# Swapping residues in a minibinder against a SocA-like Panacea domain

The target is an antitoxin SocA-like Panacea domain-containing protein from Bacillota.

Target sequence: MYAAMDLAKYIVSKCTKENVPISNLQLQKILYYIQKEFLHKRGTIAFNDSIEAWQFGPVVPRVYYFFSGAGSMPILMQYNIKIGKDDEKLIDSIVEEKRSLNPWEMVEDTHRPNGAWDSIYRDGRGASDVIPVKMIVERG

Starting binder sequence: DLEKYLKKIEKIADEPDPPPDTGFAVELLENYIEKRKKGKGKKKDLKKYEKILEKLRKKFKKFRRRRRR

Folding the sequences together gives this model.
Amino acid sequence: MYAAMDLAKYIVSKCTKENVPISNLQLQKILYYIQKEFLHKRGTIAFNDSIEAWQFGPVVPRVYYFFSGAGSMPILMQYNIKIGKDDEKLIDSIVEEKRSLNPWEMVEDTHRPNGAWDSIYRDGRGASDVIPVKMIVERG
Amino acid sequence: DLEKYLKKIEKIADEPDPPPDTGFAVELLENYIEKRKKGKGKKKDLKKYEKILEKLRKKFKKFRRRRRR
């Protein structure tokens, strides 16, 4: 298992090195997709940080605030983060697929009715509440 | 529905306190305006959304200052 910040730094570094840098919005969505895919394919979490239901989708707050200095601009920083070889292949595949999506499509996808985010956010009644791992598994 | 989200972004621009994800609203609206500039749609609506973007950027700049300290 990883800290979400280590995964975020890995993702940002990969995208910057490949000349396809991503925004904080893309980063938060990609982290959520990685967590879903690890739970689906391996029955384990990818990272142990809480995911919260914010109005534009699931967010890992510590990662969000760390990269908020970039504003809405692509994150250009690079880091030296080591990821396990088998995890790296799965993570790279998800990053490469998801970073090409339109940000509106990513928001719409995570807002799917009765999905994990929607079940917690409930039109704002659950704003900033944690999306439990069980909910991601069952409704993700 | 795109119109639903644009109205949500307008509401954020009018709120007295910026929500923590104001930066997402900025990015989404920037993407929308960029697409509209490349399309053949009416440019009058662009001026409206550019004003909304300006409001959001102000709120987001205020949010970032508080986080830097």
């Amino acid at each position: 298992m990883y800290a979400a910040m280590d995964l975020a730094k890995y993702i940002v570094s990969k995208c910057t090195k490949e000349n396809v840098p991503i925004s904080n919005l893309q980063l938060q969505k990609i982290l959520y997709y990685i967590q879903k895919e690890f739970l689906h394919k391996r029955g384990t979490i990818a990272f142990n940080d809480s995911i919260e239901a914010w109005q534009f989708g699931p967010v890992v707050p510590r990662v969000y605030y760390f990269f908020s200095g970039a504003g809405s601009m692509p994150i250009l920083m690079q880091y030296n983060i080591k990821i396990g070889k088998d995890d790296e292949k799965l993570i790279d595949s998800i990053v490469e697929e998801k970073r090409s999506l339109n940000p509106w499509e990513m928001v719409e996808d995570t807002h799917r009715p009765n999905g994990a985010w929607d079940s917690i956010y409930r039109d704002g009644r659950g704003a900033s509440d944690v999306i439990p791992v069980k909910m991601i598994v069952e409704r993700g | 529905d795109l119109e639903k989200y644009l109205k949500k972004i307008e509401k954020i621009a009018d709120e007295p306190d910026p929500p923590p994800d104001t930066g997402f609203a900025v990015e989404l609206l920037e993407n929308y305006i960029e697409k509209r500039k490349k399309g053949k749609g009416k440019k009058k609506d662009l001026k409206k959304y550019e004003k909304i973007l300006e409001k959001l950027r102000k709120k987001f700049k205020k949010f970032r200052r508080r986080r830097r300290r």

All structures and all changes in binding described here are computed, and none has been checked by experiment.

## D21F

The binder's loop residue Asp21 lies against target Trp54, Gln55 and Phe56 and hydrogen-bonds to Gln55. Predicted affinity holds level, so the starting design remains the incumbent. Phenylalanine keeps those neighbours without the bond, and binder Lys8 leaves Phe56. Added nonpolar contact may offset these losses.

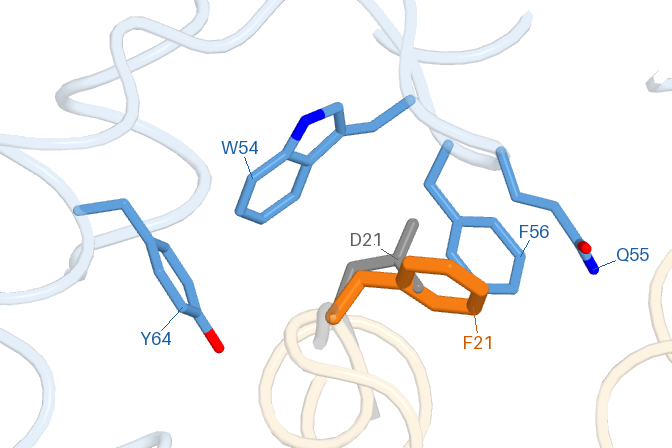
D21F beside target Trp54, Gln55 and Phe56, with the old side chain gray, the new one orange and target residues blue. Each close-up shows one of several predicted models, with close polar atoms joined by dashes; only those that persist from model to model count as bonds in the text.

## L28Q

Leu28, in binder helix 2, nestles among target Leu25, Phe56, Pro103, Trp104 and Val107, with a backbone hydrogen bond to Trp104. Predicted affinity decreases sharply, and the swap is dropped. The complex cannot be modelled reliably, plausibly because this greasy pocket offers little to a polar amide.

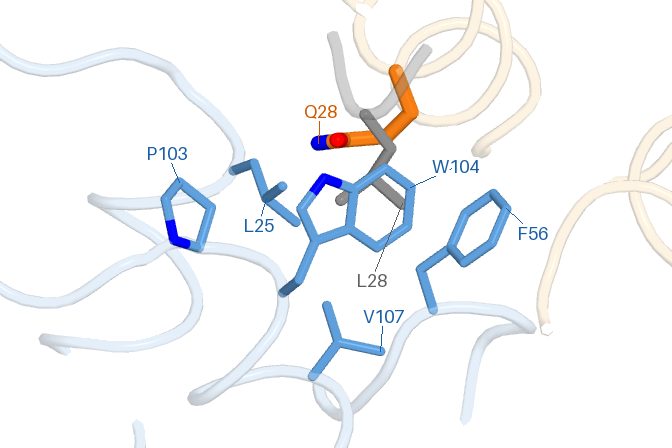
L28Q among target Leu25, Phe56, Pro103, Trp104 and Val107.

## N31W

Asn31, in helix 2, rests on target Pro103 and Trp104. The swap is expected neither to help nor to hurt, and the incumbent stays. Tryptophan also reaches target Asn102, so the site seems to accept bulk without rewarding it.

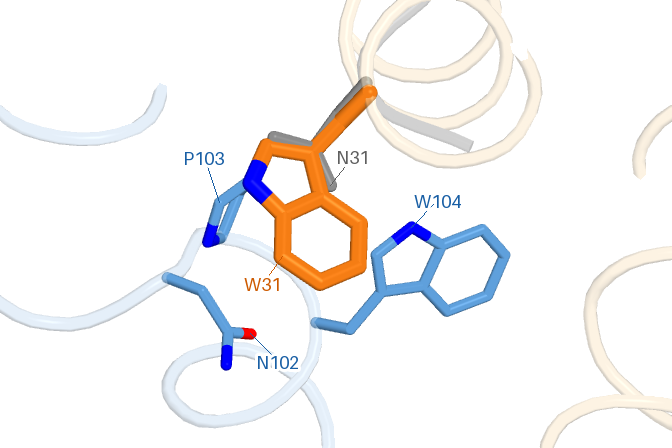
N31W with target Asn102, Pro103 and Trp104.

## Y5F/R67L

Tyr5, in helix 1, contacts target Trp104, Val107 and His111, hydrogen-bonding to the histidine. Arg67, in helix 3, grazes target Tyr65. Predicted affinity is essentially unchanged, and neither swap is kept. Phe5 retains the packing and Leu67 brushes target Ser68, suggesting that the tyrosine's hydrogen bond is dispensable.

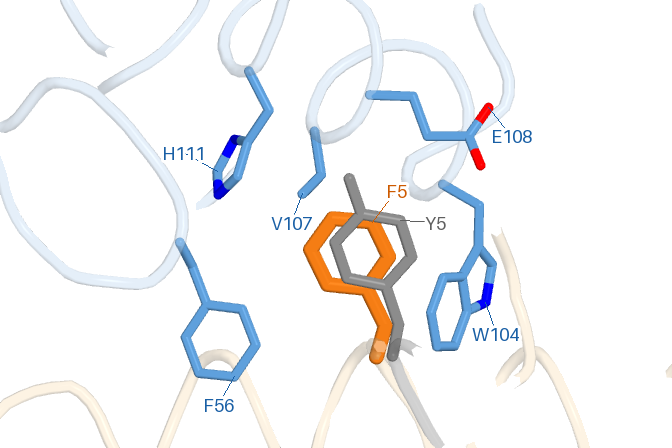
Y5F near target Trp104, Val107 and His111.

## D21M/K35Q

Loop residue Asp21 sits by target Trp54, Gln55 and Phe56, while Lys35 in helix 2 skims target Asn102. The incumbent stays, as predicted affinity hardly moves. Met21 keeps only Trp54 and Phe56, and Gln35 remains peripheral. In the binder, Tyr5 gains Phe56, Lys8 loses it and Leu6 leaves Trp104. Again the bond to Gln55 looks optional.

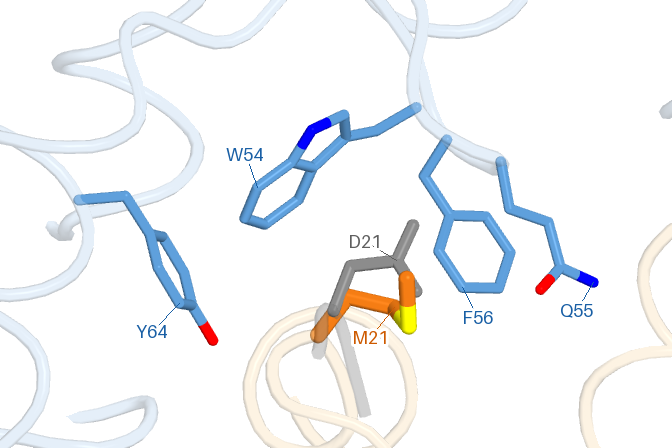
D21M with target Trp54, Gln55 and Phe56.

## E30T/F60Y

Glu30 in helix 2 hydrogen-bonds to target Ser72, and Phe60 in helix 3 covers target Gly71. No clear change in affinity is predicted, so the pair is set aside. Thr30 has no stable partner, while Tyr60 still covers Gly71. Binder Lys4 gains a salt bridge to target Asp123 and Lys8 leaves Phe56, so small gains and losses may cancel.

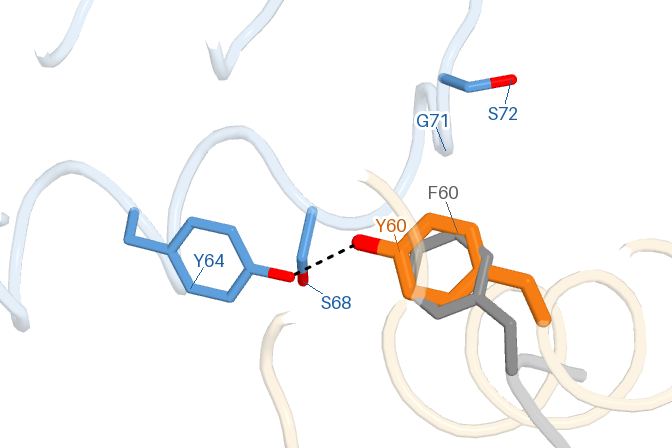
F60Y near target Gly71 and Ser72.

## L2Y/K35A

Leu2, at the start of helix 1, touches target Trp104, and Lys35 in helix 2 only just reaches target Asn102. Predicted affinity stays about the same, as does the incumbent. Tyr2 takes over the Trp104 contact, and Ala35 gives up one that probably mattered little.

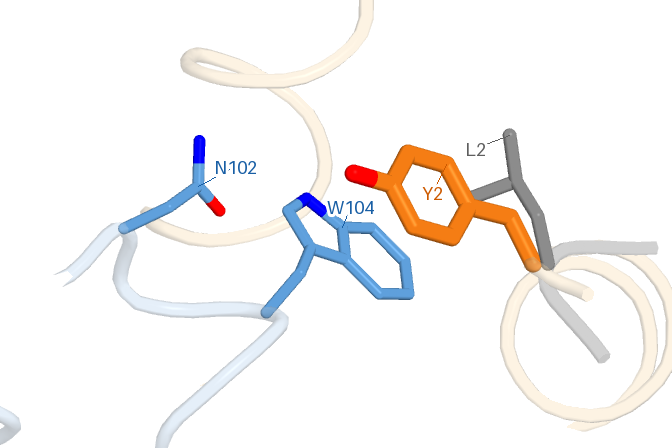
L2Y with target Asn102 and Trp104.

## I9E/F60N

Ile9 in helix 1 contacts target Phe56 and Trp104, and Phe60 in helix 3 lies over target Gly71. This pair is expected to hurt badly and is discarded. No dependable binding arrangement emerges. A charge against aromatic rings and the loss of the ring at 60 could each be responsible.

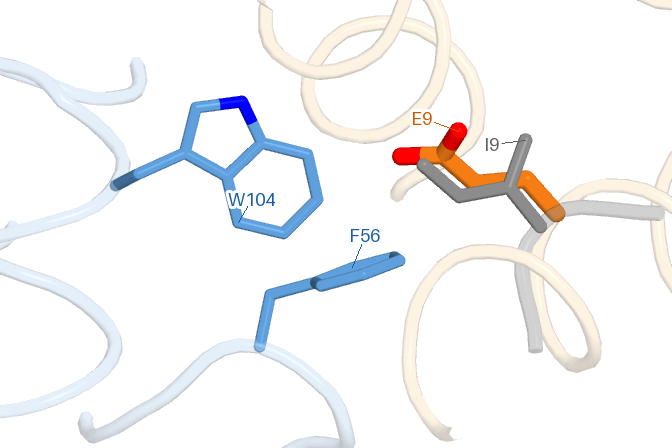
I9E beside target Phe56 and Trp104.

## E30M/R67Q

Glu30 in helix 2 bonds to target Ser72, and Arg67 in helix 3 brushes target Tyr65. The effect on predicted affinity is negligible, leaving the incumbent in place. Met30 makes no lasting contact, and Gln67 grazes target Tyr65 and Ser68. Once more, the Glu30 bond seems to contribute little.

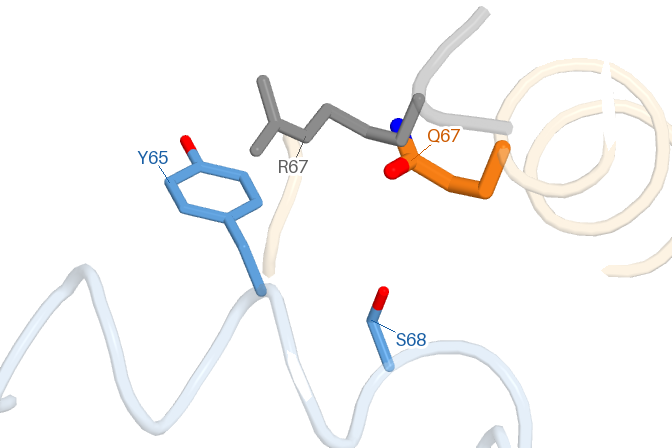
R67Q near target Tyr65 and Ser68.

## G23S/R64Y

Gly23 in helix 2 lightly touches target Tyr64 and Ser72, while Arg64 in helix 3 hydrogen-bonds to the backbone of target Gly69. Predicted affinity increases, and this design becomes the incumbent. Binder Ser23 hydrogen-bonds to target Tyr64 and meets Gly71, and binder Tyr64 lies across target Ser68 and Gly69. Such small residues probably leave room for a flat ring, though either swap could explain the gain.

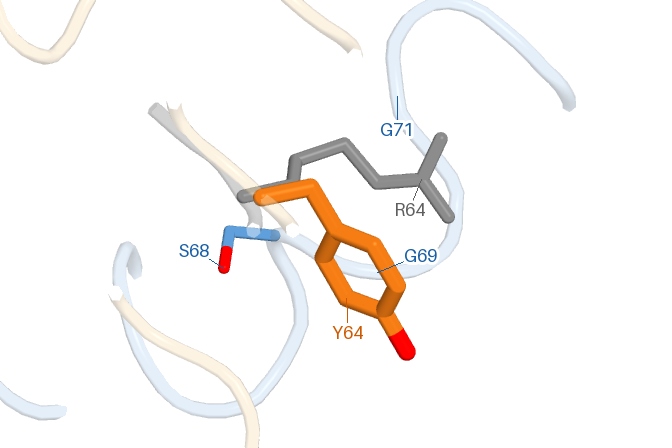
R64Y with target Ser68, Gly69 and Gly71.

## P20A/A25R

Loop residue Pro20 contacts target Trp54 and Tyr65, with a backbone hydrogen bond to target Tyr64. Ala25 in helix 2 touches target Phe56. A large decrease in predicted affinity leaves the incumbent standing. Ala20 keeps the same partners and Arg25 adds a bond to target Gln55, but binder Ile9 loses Phe56 and Trp104, and Ile12 loses Gln55. The long arginine may displace helix 1, or the loop may need proline's rigidity.

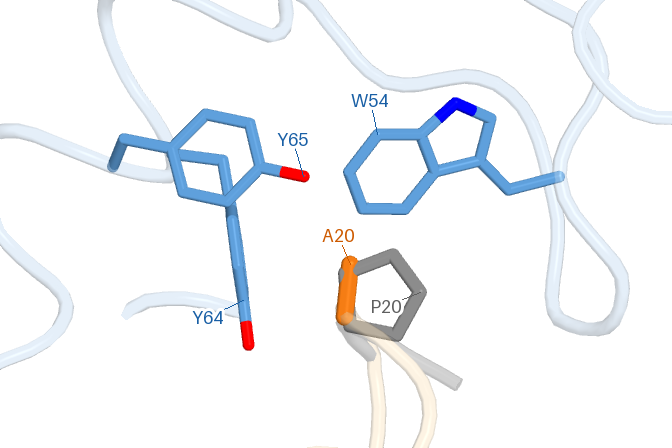
P20A with target Trp54, Tyr64 and Tyr65.

## P19M/F24Y

Loop residue Pro19 grazes target Gln55. Phe24 in helix 2 is surrounded by target Asn24, Leu25, Gln28, Phe56, Val59 and Tyr64. The swaps are expected to hurt and are not kept. Met19 finds no steady partner, and Tyr24 loses Asn24 and Gln28. The hydroxyl may fit this pocket poorly, although a looser loop could also contribute.

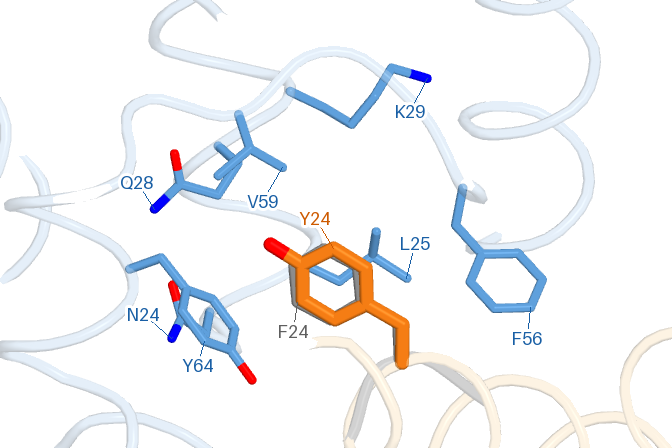
F24Y among target Asn24, Leu25, Gln28, Phe56, Val59 and Tyr64.

## F63W

Phe63 in helix 3 leans on target Tyr65. Predicted affinity increases strongly, making this the new incumbent. Tryptophan keeps Tyr65 and extends to target Ser68, while binder Ile12 lets go of Gln55. This lone swap earns the credit, probably because the broader ring covers more of the target's helix.

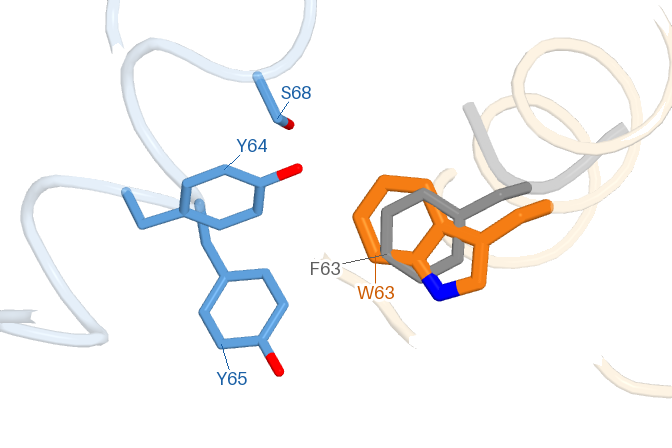
F63W beside target Tyr64, Tyr65 and Ser68.

## S23F/F24V/Y64M

In helix 2, Ser23 bonds to target Tyr64 and touches Gly71, and Phe24 fills the pocket around target Leu25 and Phe56. In helix 3, binder Tyr64 covers target Ser68 and Gly69. Predicted affinity decreases steeply, and the incumbent holds. Phe23 reaches target Asn24 but forfeits the bond, Val24 retains only Leu25 and Phe56, and Met64 scarcely meets the surface. Binder Leu28 also loses Leu25. An underfilled pocket is one likely cause among several.

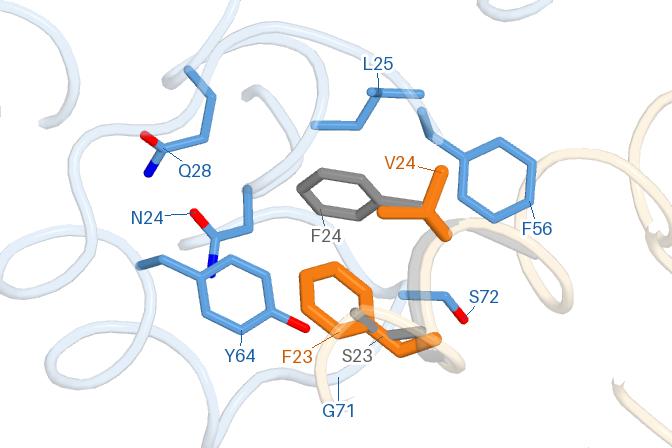
F24V and S23F near target Asn24, Leu25, Phe56, Tyr64 and Gly71.

## L28T

Leu28 in helix 2 spans target Leu25, Phe56, Pro103, Trp104 and Val107. This swap is expected to hurt greatly and is rejected. Threonine keeps Pro103, Trp104 and the backbone bond but loses the rest. Binder Tyr5 leaves His111, Ile12 regains Gln55, and Asp21 shifts its bonding to the backbone of Gln55 and Phe56. As with glutamine, a polar replacement seems unable to match leucine's fit.

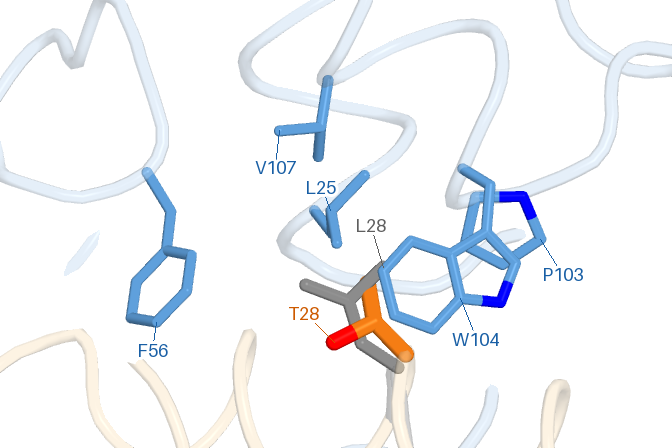
L28T among target Leu25, Phe56, Pro103, Trp104 and Val107.

## L2K/Y5I/R67F

In helix 1, Leu2 touches target Trp104, and Tyr5 contacts Trp104, Val107 and His111. Arg67 in helix 3 now rests on target Tyr65. Together the swaps increase predicted affinity, and all pass into the new incumbent. Lys2 keeps Trp104, Ile5 sits against Phe56 and Trp104, and Phe67 lies on Tyr65. Binder Lys8 trades Phe56 for a bond to the Gln55 backbone, and Phe24 loses Val59. Better nonpolar packing at 5 or 67 may be the reason, but neither is isolated.

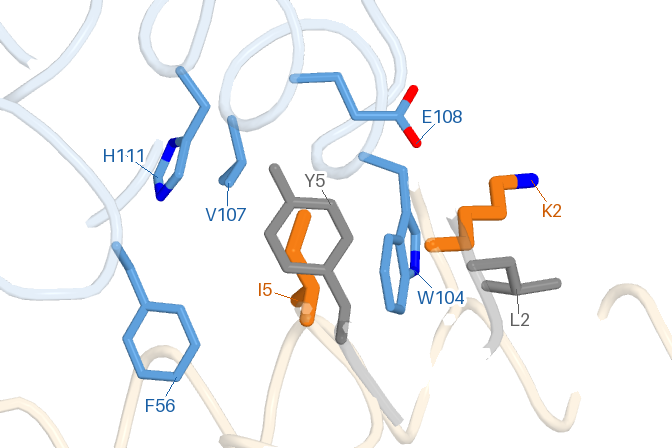
Y5I and L2K near target Phe56, Trp104, Val107 and His111.

## K2V/S23L/L28W

Lys2 in helix 1 touches target Trp104. In helix 2, Ser23 bonds to target Tyr64 and Leu28 occupies the pocket beside Trp104. The design is dropped after a large decrease in predicted affinity. Val2 loses contact, Leu23 gains target Asn24 and Ser72 but no bond, and Trp28 keeps only Phe56 and Trp104. Binder Ile5 and Leu6 leave Trp104, with smaller rearrangements around target Gln55 and Ser72. Tryptophan may be too large for the pocket, though the other swaps could share the blame.

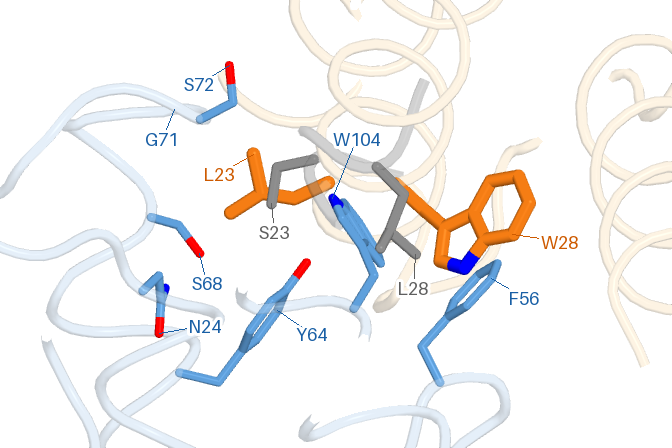
L28W and S23L with target Asn24, Phe56, Tyr64, Gly71 and Trp104.

## What the target wants

The best design carries L2K/Y5I/G23S/F63W/R64Y/R67F. Its complex is modelled with confidence, and its predicted affinity is far above that of the start.

Final binder sequence: DKEKILKKIEKIADEPDPPPDTSFAVELLENYIEKRKKGKGKKKDLKKYEKILEKLRKKFKKWYRRFRR

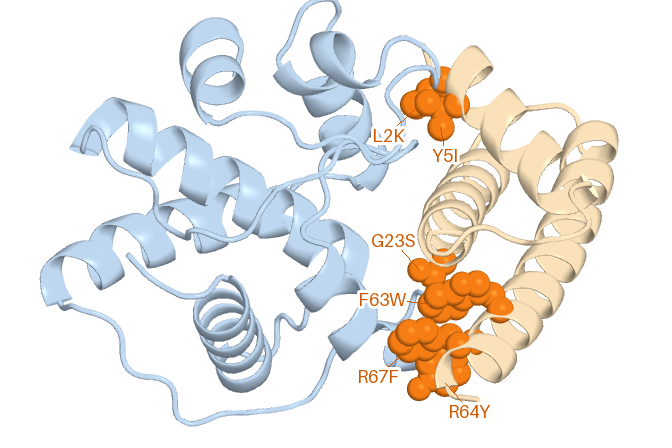
The final complex, with the target pale blue, the binder pale orange and side chains that differ from the start as orange spheres.

The predictions favor a well-fitted nonpolar core around target Leu25, Phe56 and Trp104. Binder Leu28 is the clearest requirement, as polar replacements are expected to hurt even on their own. Phe24 and isoleucines at 5 and 9 complete this core, though their evidence comes from combined swaps.

They also favor broad aromatic rings on helix 3 over the target's surface from Tyr65 to Gly71. Trp63 is the best supported, alongside binder Phe60, Tyr64 and Phe67. A small hydrogen-bonding residue appears to suit position 23. Positions 21, 30, 31 and 35 tolerate the changes tried, and their hydrogen bonds seem less important than packing.

The things to avoid are polarity at 28 and, less certainly, bulk at 23, 25 or 28, charge at 9, a smaller or hydroxylated side chain at 24, and loss of the ring at 60 or the loop prolines at 19 and 20.